# Side-chain preferences of a nanobody modelled against a bacterial DUF721 domain

The site on this bacterial DUF721 domain-containing protein poses a problem of mixed chemistry. Its largely helical surface interleaves leucines and valines with acidic side chains, so a binder must cover nonpolar patches without burying charges that lack partners. All structures and outcomes described here are computed predictions, plausible but untested by experiment.

Target sequence: MRKFSDQPTPLGDVLRTMANRVKKVDLNIMEEIQALWPSLVEVAVAQSCHPEFVKKQVLIISVPSGAFAQQINLEQESILEGLSVLGDRAPRSLKTTQKP

Starting nanobody (VHH) sequence: QVQLQESGGGLVQAGGSLRLSCAASGTTNPIDVMGWYRQAPGKEREFVATIIRDGTALYADSVKGRFTISRDNAKNTVYLQMNSLKPEDTAVYYCAVIVKLNSPFRSVALYWGQGTQVTVSS

Predicted structure:
């Protein structure tokens, strides 16, 4: 049987562990959001825009351009409705941040 | 319109088990996300479990290790196996699904079932 313990830890897991130690943030909410993300948006958006973190019930999404930010804003209600399946931990609003 | 039919609820003693089912119909679009919520009398509706089409499952902390969500993609049906039931699990259980739409304004729609009662006696 192949050993998978030799695989490097994904960056998302490292960042989740670090945030748990520094901020008492529910980081399994981001893992859940990221798992749902491709199911909530068009494929181009899923590939180019990335949920980064939740702060004060606001989900911050990095986008590569203003056009993608505009698309996220257009779909904001749809995205938030889809995320509401996570219950009370779901973010209540979205915000985009453009990454150069 | 997507229609959801829940079944499998009932009365069971603490420590017992139940299996809920929810069949989705009325769409040719893929159902990407299927899940379960519950609402006890006088409380807000709360998340129980969700499963994505690829089989990835997410659980509320209160049910981890006791409940298992699964789906049958050919039947568009989601299941919730509930083991080691406690009186605190007493609630109406609702099925919910997320369907992808082919719309430039709205990528998904969320649909809810009518609910099935689960009662756990002590």
């Amino acid at each position: 049987m192949r050993k998978f313990s030799d695989q490097p830890t994904p960056l998302g897991d490292v960042l989740r562990t670090m945030a748990n130690r520094v901020k008492k943030v529910d980081l399994n909410i981001m893992e859940e959001i990221q798992a749902l993300w491709p199911s909530l948006v068009e494929v181009a958006v899923a590939q180019s825009c990335h949920p980064e973190f939740v702060k004060k019930q606001v989900l911050i999404i990095s986008v590569p351009s203003g056009a993608f930010a505009q698309q996220i804003n257009l779909e904001q209600e749809s995205i938030l409705e889809g995320l509401s399946v996570l219950g009370d931990r779901a973010p209540r609003s979205l915000k985009t941040t453009q990454k150069p | 319109q997507v229609q959801l039919q829940e079944s499998g609820g009932g009365l069971v003693q603490a420590g017992g088990s139940l299996r809920l089912s929810c069949a989705a119909s009325g769409t040719t679009n893929p159902i990407d996300v299927m899940g379960w919520y519950r609402q006890a009398p006088g409380k807000e509706r709360e998340f129980v479990a969700t499963i994505i089409r690829d089989g990835t499952a997410l659980y509320a902390d209160s049910v981890k290790g006791r409940f298992t969500i699964s789906r049958d993609n050919a039947k568009n049906t989601v299941y919730l196996q509930m083991n080691s039931l406690k009186p605190e699990d007493t609630a109406v259980y609702y099925c919910a699904v997320i369907v992808k739409l082919n719309s430039p304004f709205r990528s998904v729609a969320l649909y809810w079932g009518q609910g099935t009662q689960v009662t756990v006696s002590s």

Residues are numbered sequentially along each chain, not by an antibody convention. All mutations are in the binder. Each variant is built from, and compared with, the reference: the best design so far, initially the starting nanobody.

## CDR3 and its neighbours on the target helices

The predicted summary for Val108→Ile + Leu110→Tyr is a large setback. In the reference, CDR3 residue Val108 rests on target Leu40 and hydrogen-bonds through its backbone to target Ser78, while Leu110 lies against target Glu81 and Val85. The variant has no reliable bound arrangement. Both replacements add bulk, so crowding is plausible, but neither can be blamed individually.

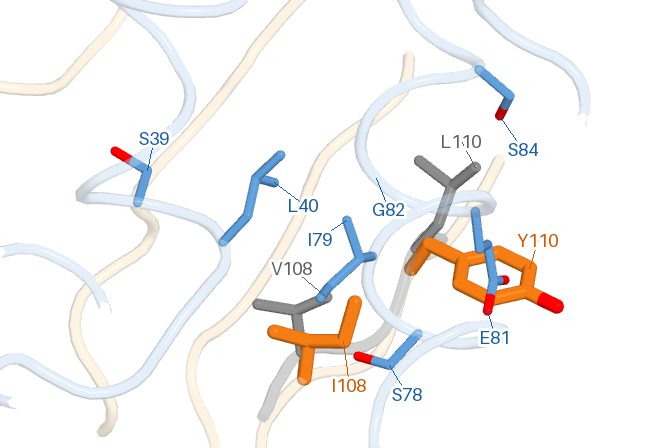
Val108→Ile + Leu110→Tyr near target Leu40, Ser78 and Glu81, with old side chains in gray, new ones in orange and target residues in blue. Each close-up shows one of several predicted models, with close polar atoms joined by dashes; only those that persist from model to model count as bonds in the text.

For Tyr59→Asn + Ile98→Val, predicted binding is sharply down. Tyr59 in CDR2 has no persistent target contact, whereas Ile98 in CDR3 packs against target Leu40, Gly82 and Val85. The model cannot place the variant with confidence. Valine may thin this packing, or losing the tyrosine may disturb the nanobody itself.

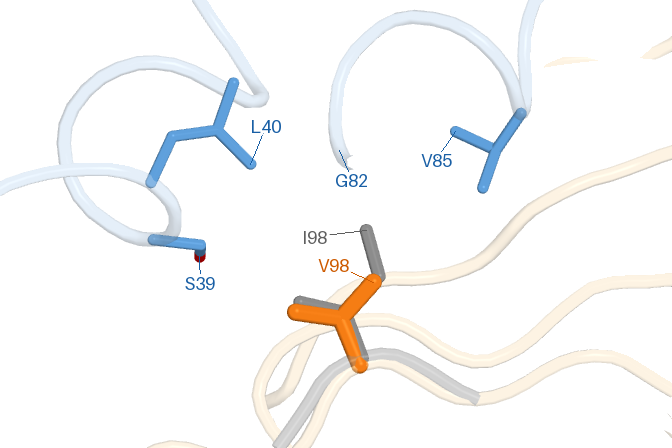
Ile98→Val beside target Leu40, Gly82 and Val85.

Val33→Leu + Phe105→Leu rates as a heavy loser for predicted binding. Val33 in CDR1 contacts target Leu36, and Phe105 in CDR3 contacts target Leu74. Both positions remain hydrophobic, yet no convincing complex emerges, suggesting that shape matters at one or both.

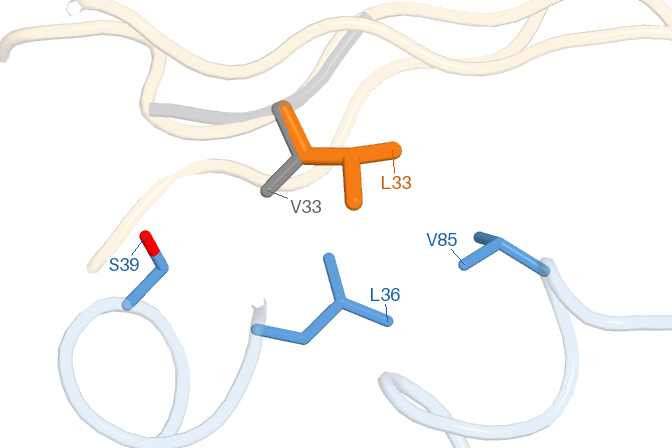
Val33→Leu beside target Leu36, Ser39 and Val85.

With Ser107→Phe + Leu110→Tyr included, the binder is expected to fall far short of the reference. Phenylalanine lacks the hydroxyl that lets CDR3 residue Ser107 hydrogen-bond to target Glu75, and tyrosine again enlarges the residue facing target Glu81 and Val85. The binding mode becomes uncertain. Both variants containing Tyr110 fare badly, although neither tests it alone.

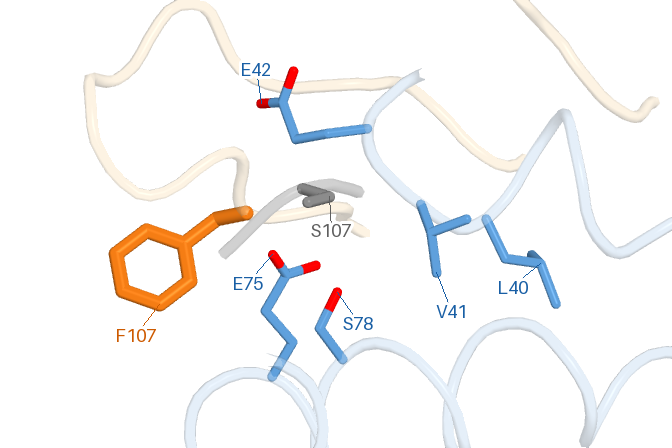
Ser107→Phe near target Val41, Glu75 and Ser78.

The Asp32→Ser + Arg106→Thr variant is predicted to bind much less tightly than the reference, with no dependable placement. Asp32 in CDR1 only grazes target Ser39, but Arg106 in CDR3 forms a salt bridge with target Glu81 and leans on target Ser78. Losing that charge pair is a reasonable explanation, though the Asp32 mutation may also contribute.

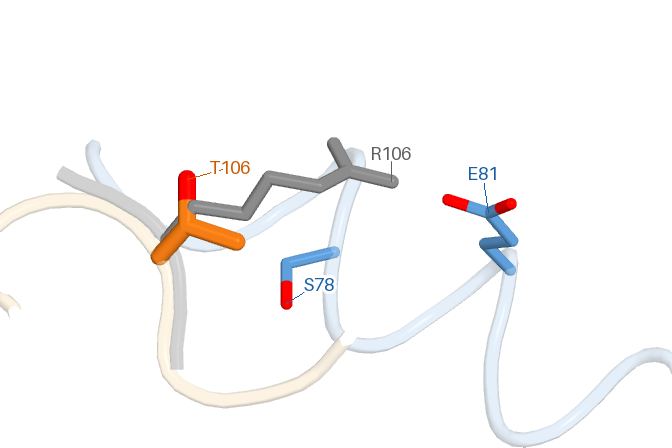
Arg106→Thr beside target Ser78 and Glu81.

Ser107→Pro, placed in the reference, shifts predicted binding unfavorably. Serine hydrogen-bonds to target Glu75 and, through its backbone, to target Ser78. Proline has neither a hydroxyl nor a backbone NH, and it constrains the loop. This version of the nanobody finds no well-defined position on the target, and the starting design remains the reference.

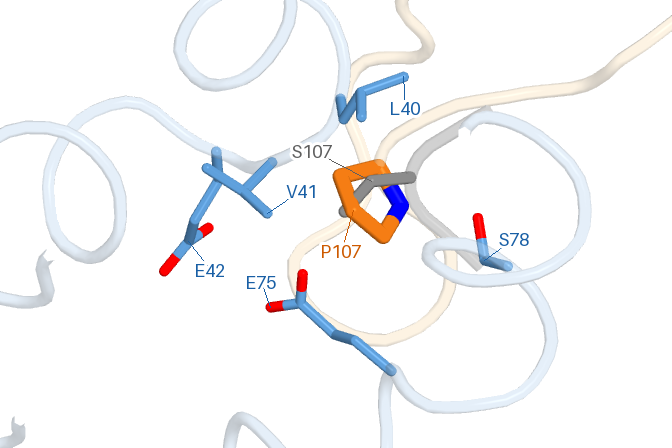
Ser107→Pro near target Val41, Glu75 and Ser78.

## The Glu81 flank and the hydrophobic contacts

The predicted summary for Ala109→Arg is an improvement. Ala109 in CDR3 makes no lasting contact, and the arginine only brushes target Glu81, but the neighbouring binder Leu110 gains a backbone hydrogen bond to that glutamate. The added positive charge may help settle the loop against this acidic flank. Arg109 is carried forward into the new reference.

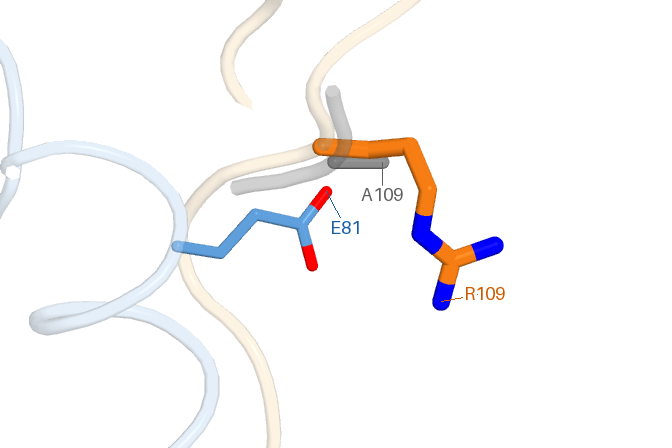
Ala109→Arg beside target Glu81.

For Val33→Leu + Leu58→Ile, computed binding drops steeply. Binder Val33 sits against target Leu36 and CDR2 residue Leu58 against target Glu32, but the variant cannot be positioned reliably. Leu33 has now appeared in two poor variants, hinting that the longer side chain fits badly, although it is never isolated.

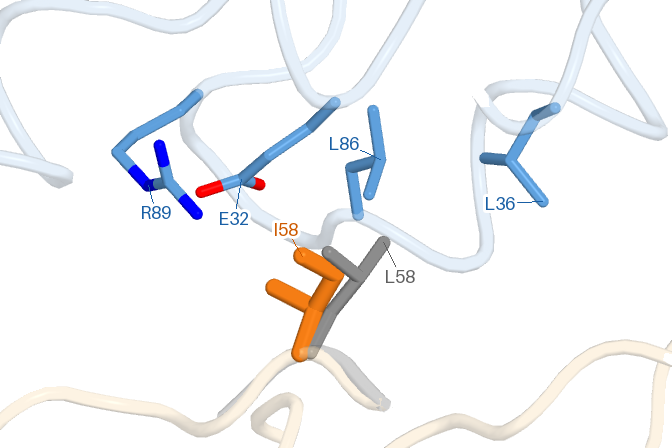
Leu58→Ile near target Glu32, Leu36 and Leu86.

Val108→Phe comes out as a heavy loser for modelled binding. The valine packs on target Leu40 while its backbone bonds to target Ser78, and with phenylalanine no credible complex forms. This single mutation, consistent with the earlier Ile108 variant, suggests little room for anything larger than valine.

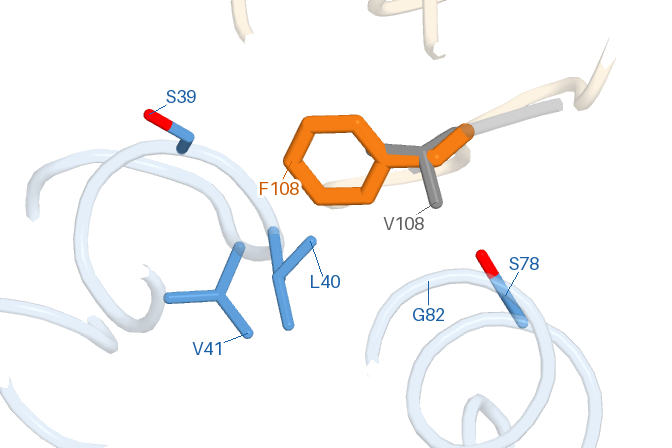
Val108→Phe among target Leu40, Val41, Ser78 and Gly82.

## The surface around target Ser39 and the adjoining contacts

With Lys100→Arg included, the binder is expected to track the reference closely. Lys100 in CDR3 hydrogen-bonds to the backbone of target Pro38 and Val41 and packs on target Ser39. Arginine keeps the hydrogen bonds but not the packing, so either cationic donor appears to suit these backbone carbonyls. The reference keeps lysine.

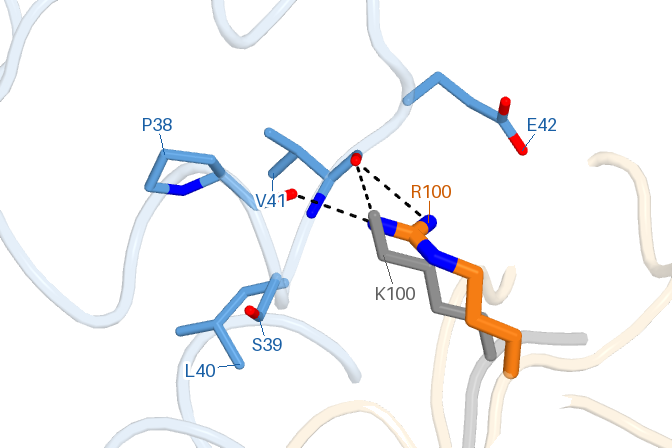
Lys100→Arg beside target Pro38, Ser39 and Val41.

The Asp32→Glu variant is predicted to bind far less tightly than the reference. The aspartate makes only a glancing contact with target Ser39, yet lengthening it by a methylene leaves the complex unresolved. The contacts do not explain so large an effect.

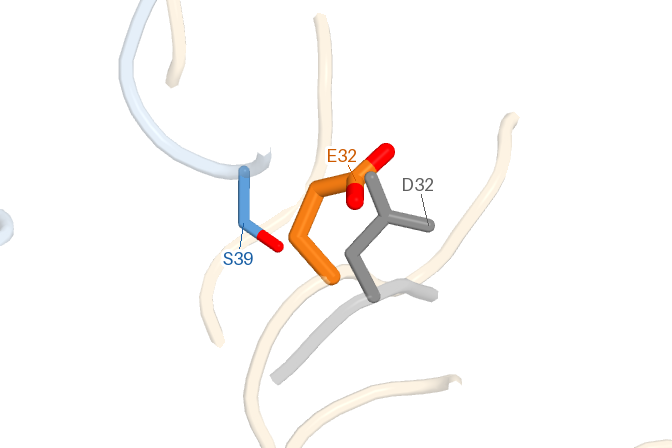
Asp32→Glu beside target Ser39.

Ile52→Gly + Leu110→Ser, placed in the reference, shifts predicted binding very unfavorably. Ile52 in CDR2 covers target Ala35 and Leu36, and Leu110 both packs on target Glu81 and bonds to it through the backbone. The variant has no trustworthy docking geometry. Stripping nonpolar surface from separate parts of the interface is the likely cause, with each mutation's share unknown.

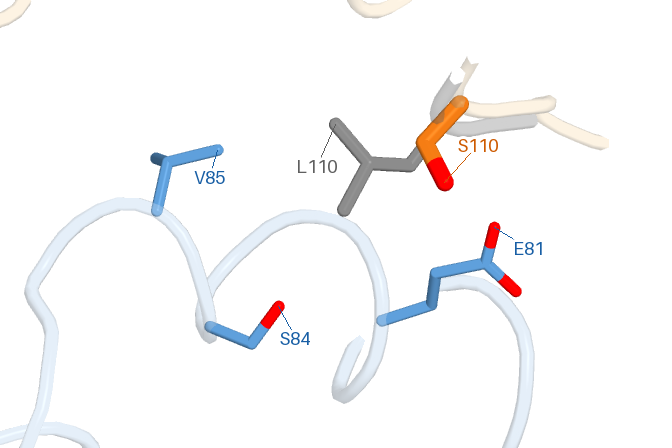
Leu110→Ser near target Glu81, Ser84 and Val85.

The predicted summary for Lys100→Arg + Ser107→Pro is an improvement. Arg100 preserves the hydrogen bonds to the backbone of target Pro38 and Val41. Pro107 gives up serine's hydrogen bonds to target Glu75 and Ser78 and instead packs against target Val41 and Glu75.

Arg100 alone is neutral in this reference, so adding proline makes the difference. Because proline is unfavorable in the starting design, its benefit probably depends on Arg100, Arg109 or both. Both mutations join the reference.

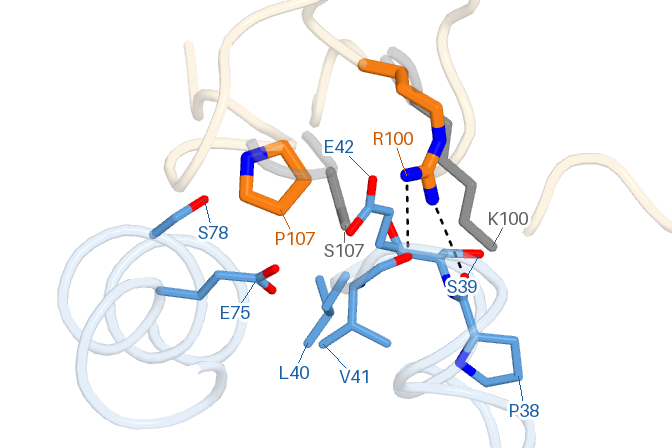
Lys100→Arg + Ser107→Pro near target Pro38, Val41, Glu75 and Ser78.

For Asp32→Glu, now made in the updated reference, predicted binding is up. Where aspartate only skims target Ser39, the longer glutamate packs against it. The same mutation is strongly unfavorable before Arg100 and Pro107 arrive, so the extra reach may help only once CDR3 is seated appropriately. Binder Glu32 is retained.

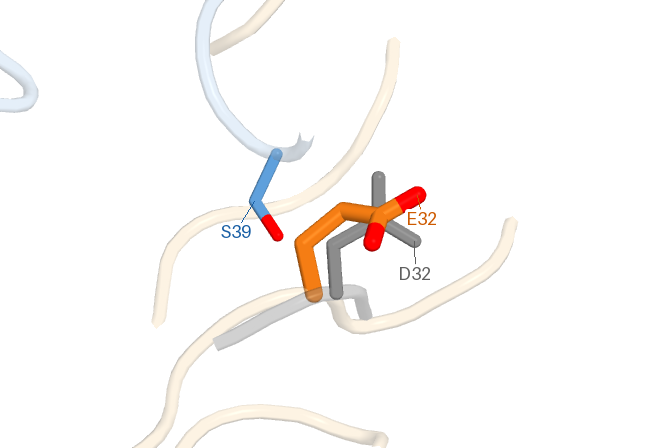
Asp32→Glu next to target Ser39.

## CDR2 and the loop against target Glu75

Leu58→Ile + Ile98→Val rates as a winner for predicted binding. Ile58 maintains the contact with target Glu32 and also reaches target Leu86. Val98 retreats from Ile98's packing on target Leu40, Gly82 and Val85, keeping only light contact with Leu40 and Val85, while binder Val33 gains packing on target Val85.

The hydrophobic contacts seem to redistribute, and neither mutation can be credited alone. Their earlier poor showings may reflect different partner mutations or a different background. Both pass into the reference.

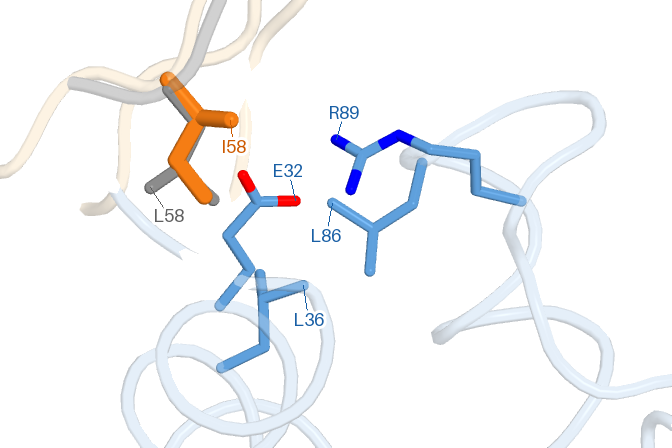
Leu58→Ile beside target Glu32, Leu36 and Leu86.

With Glu32→Lys + Pro107→Gln included, the binder is expected to underperform the reference by a wide margin. Binder Glu32 by now hydrogen-bonds to target Ser39 as well as packing on it, and lysine reverses its charge. Glutamine replaces the rigid ring lying on target Val41 and Glu75 with a flexible polar chain. Either change could explain the absence of a well-supported complex.

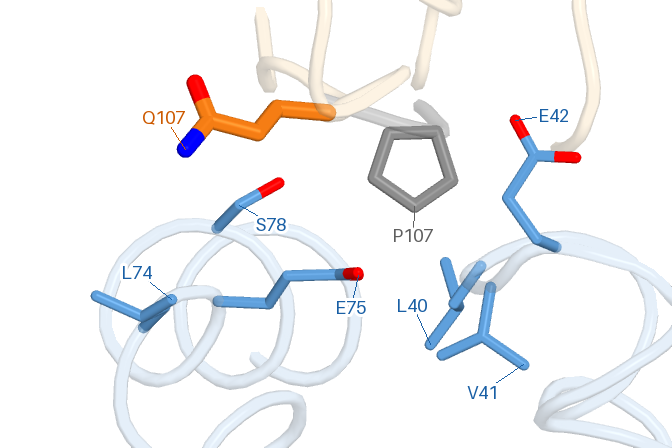
Pro107→Gln near target Val41, Leu74 and Glu75.

The Pro107→Asn variant is predicted to bind less tightly than the reference. Asparagine still packs on target Val41, exchanges packing on target Glu75 for a hydrogen bond, and restores a backbone hydrogen bond to target Ser78. In this background, proline's rigidity and fit apparently outweigh those polar contacts. Proline stays.

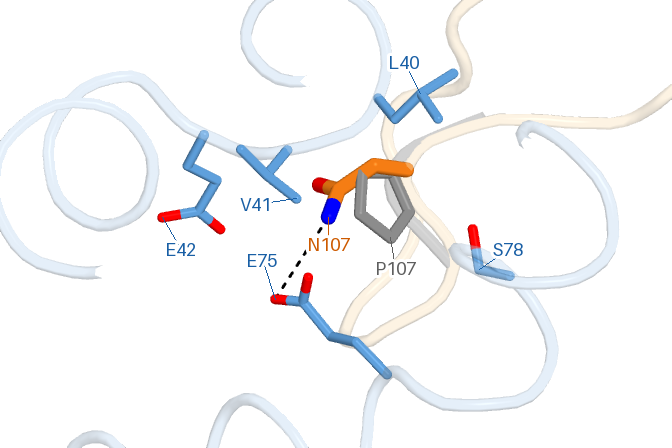
Pro107→Asn near target Val41, Glu75 and Ser78.

## The assembled interface

The best design overall carries Asp32→Glu + Leu58→Ile + Ile98→Val + Lys100→Arg + Ser107→Pro + Ala109→Arg. It is predicted to bind far better than the starting nanobody, and its interface is modelled with confidence.

Final sequence: QVQLQESGGGLVQAGGSLRLSCAASGTTNPIEVMGWYRQAPGKEREFVATIIRDGTAIYADSVKGRFTISRDNAKNTVYLQMNSLKPEDTAVYYCAVVVRLNSPFRPVRLYWGQGTQVTVSS

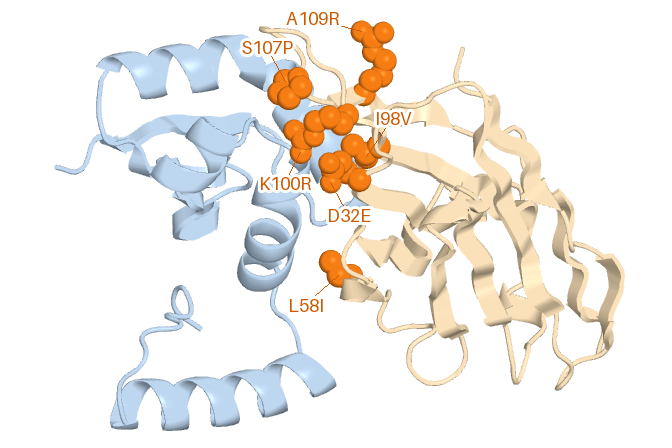
The whole final complex, with the target in pale blue, the binder in pale orange and side chains that differ from the start as orange spheres.

## What the predictions favor at this site

The predictions favor closely fitted nonpolar side chains across the helices. In CDR3, binder Val108 meets target Leu40, Phe105 meets target Leu74, and Leu110 lies on target Glu81. Binder Val33, Ile52 and Ile58 together cover target Ala35, Leu36, Val85 and Leu86. Framework Tyr37 and Phe47, never varied, add contacts with target Val85 and Leu86, respectively.

Positive charge is favored toward the acidic flank and exposed backbone. Binder Arg106 forms salt bridges with target Glu77 and Glu81, and Arg109 seems to act indirectly, with no steady contact in the final model. Arg100 hydrogen-bonds to the backbone of target Pro38, Ser39 and Val41. Binder Pro107 against target Val41 and Glu75, and binder Glu32 against target Ser39, are favored only after other CDR3 changes, so they should not be transplanted in isolation.

The clearest changes to avoid are an aromatic ring at binder position 108 and, in the final background, asparagine at 107. Paired mutations also argue, less directly, against Leu33, Lys32, Gly52, tyrosine or serine at 110, and the loss of Phe105 or Arg106.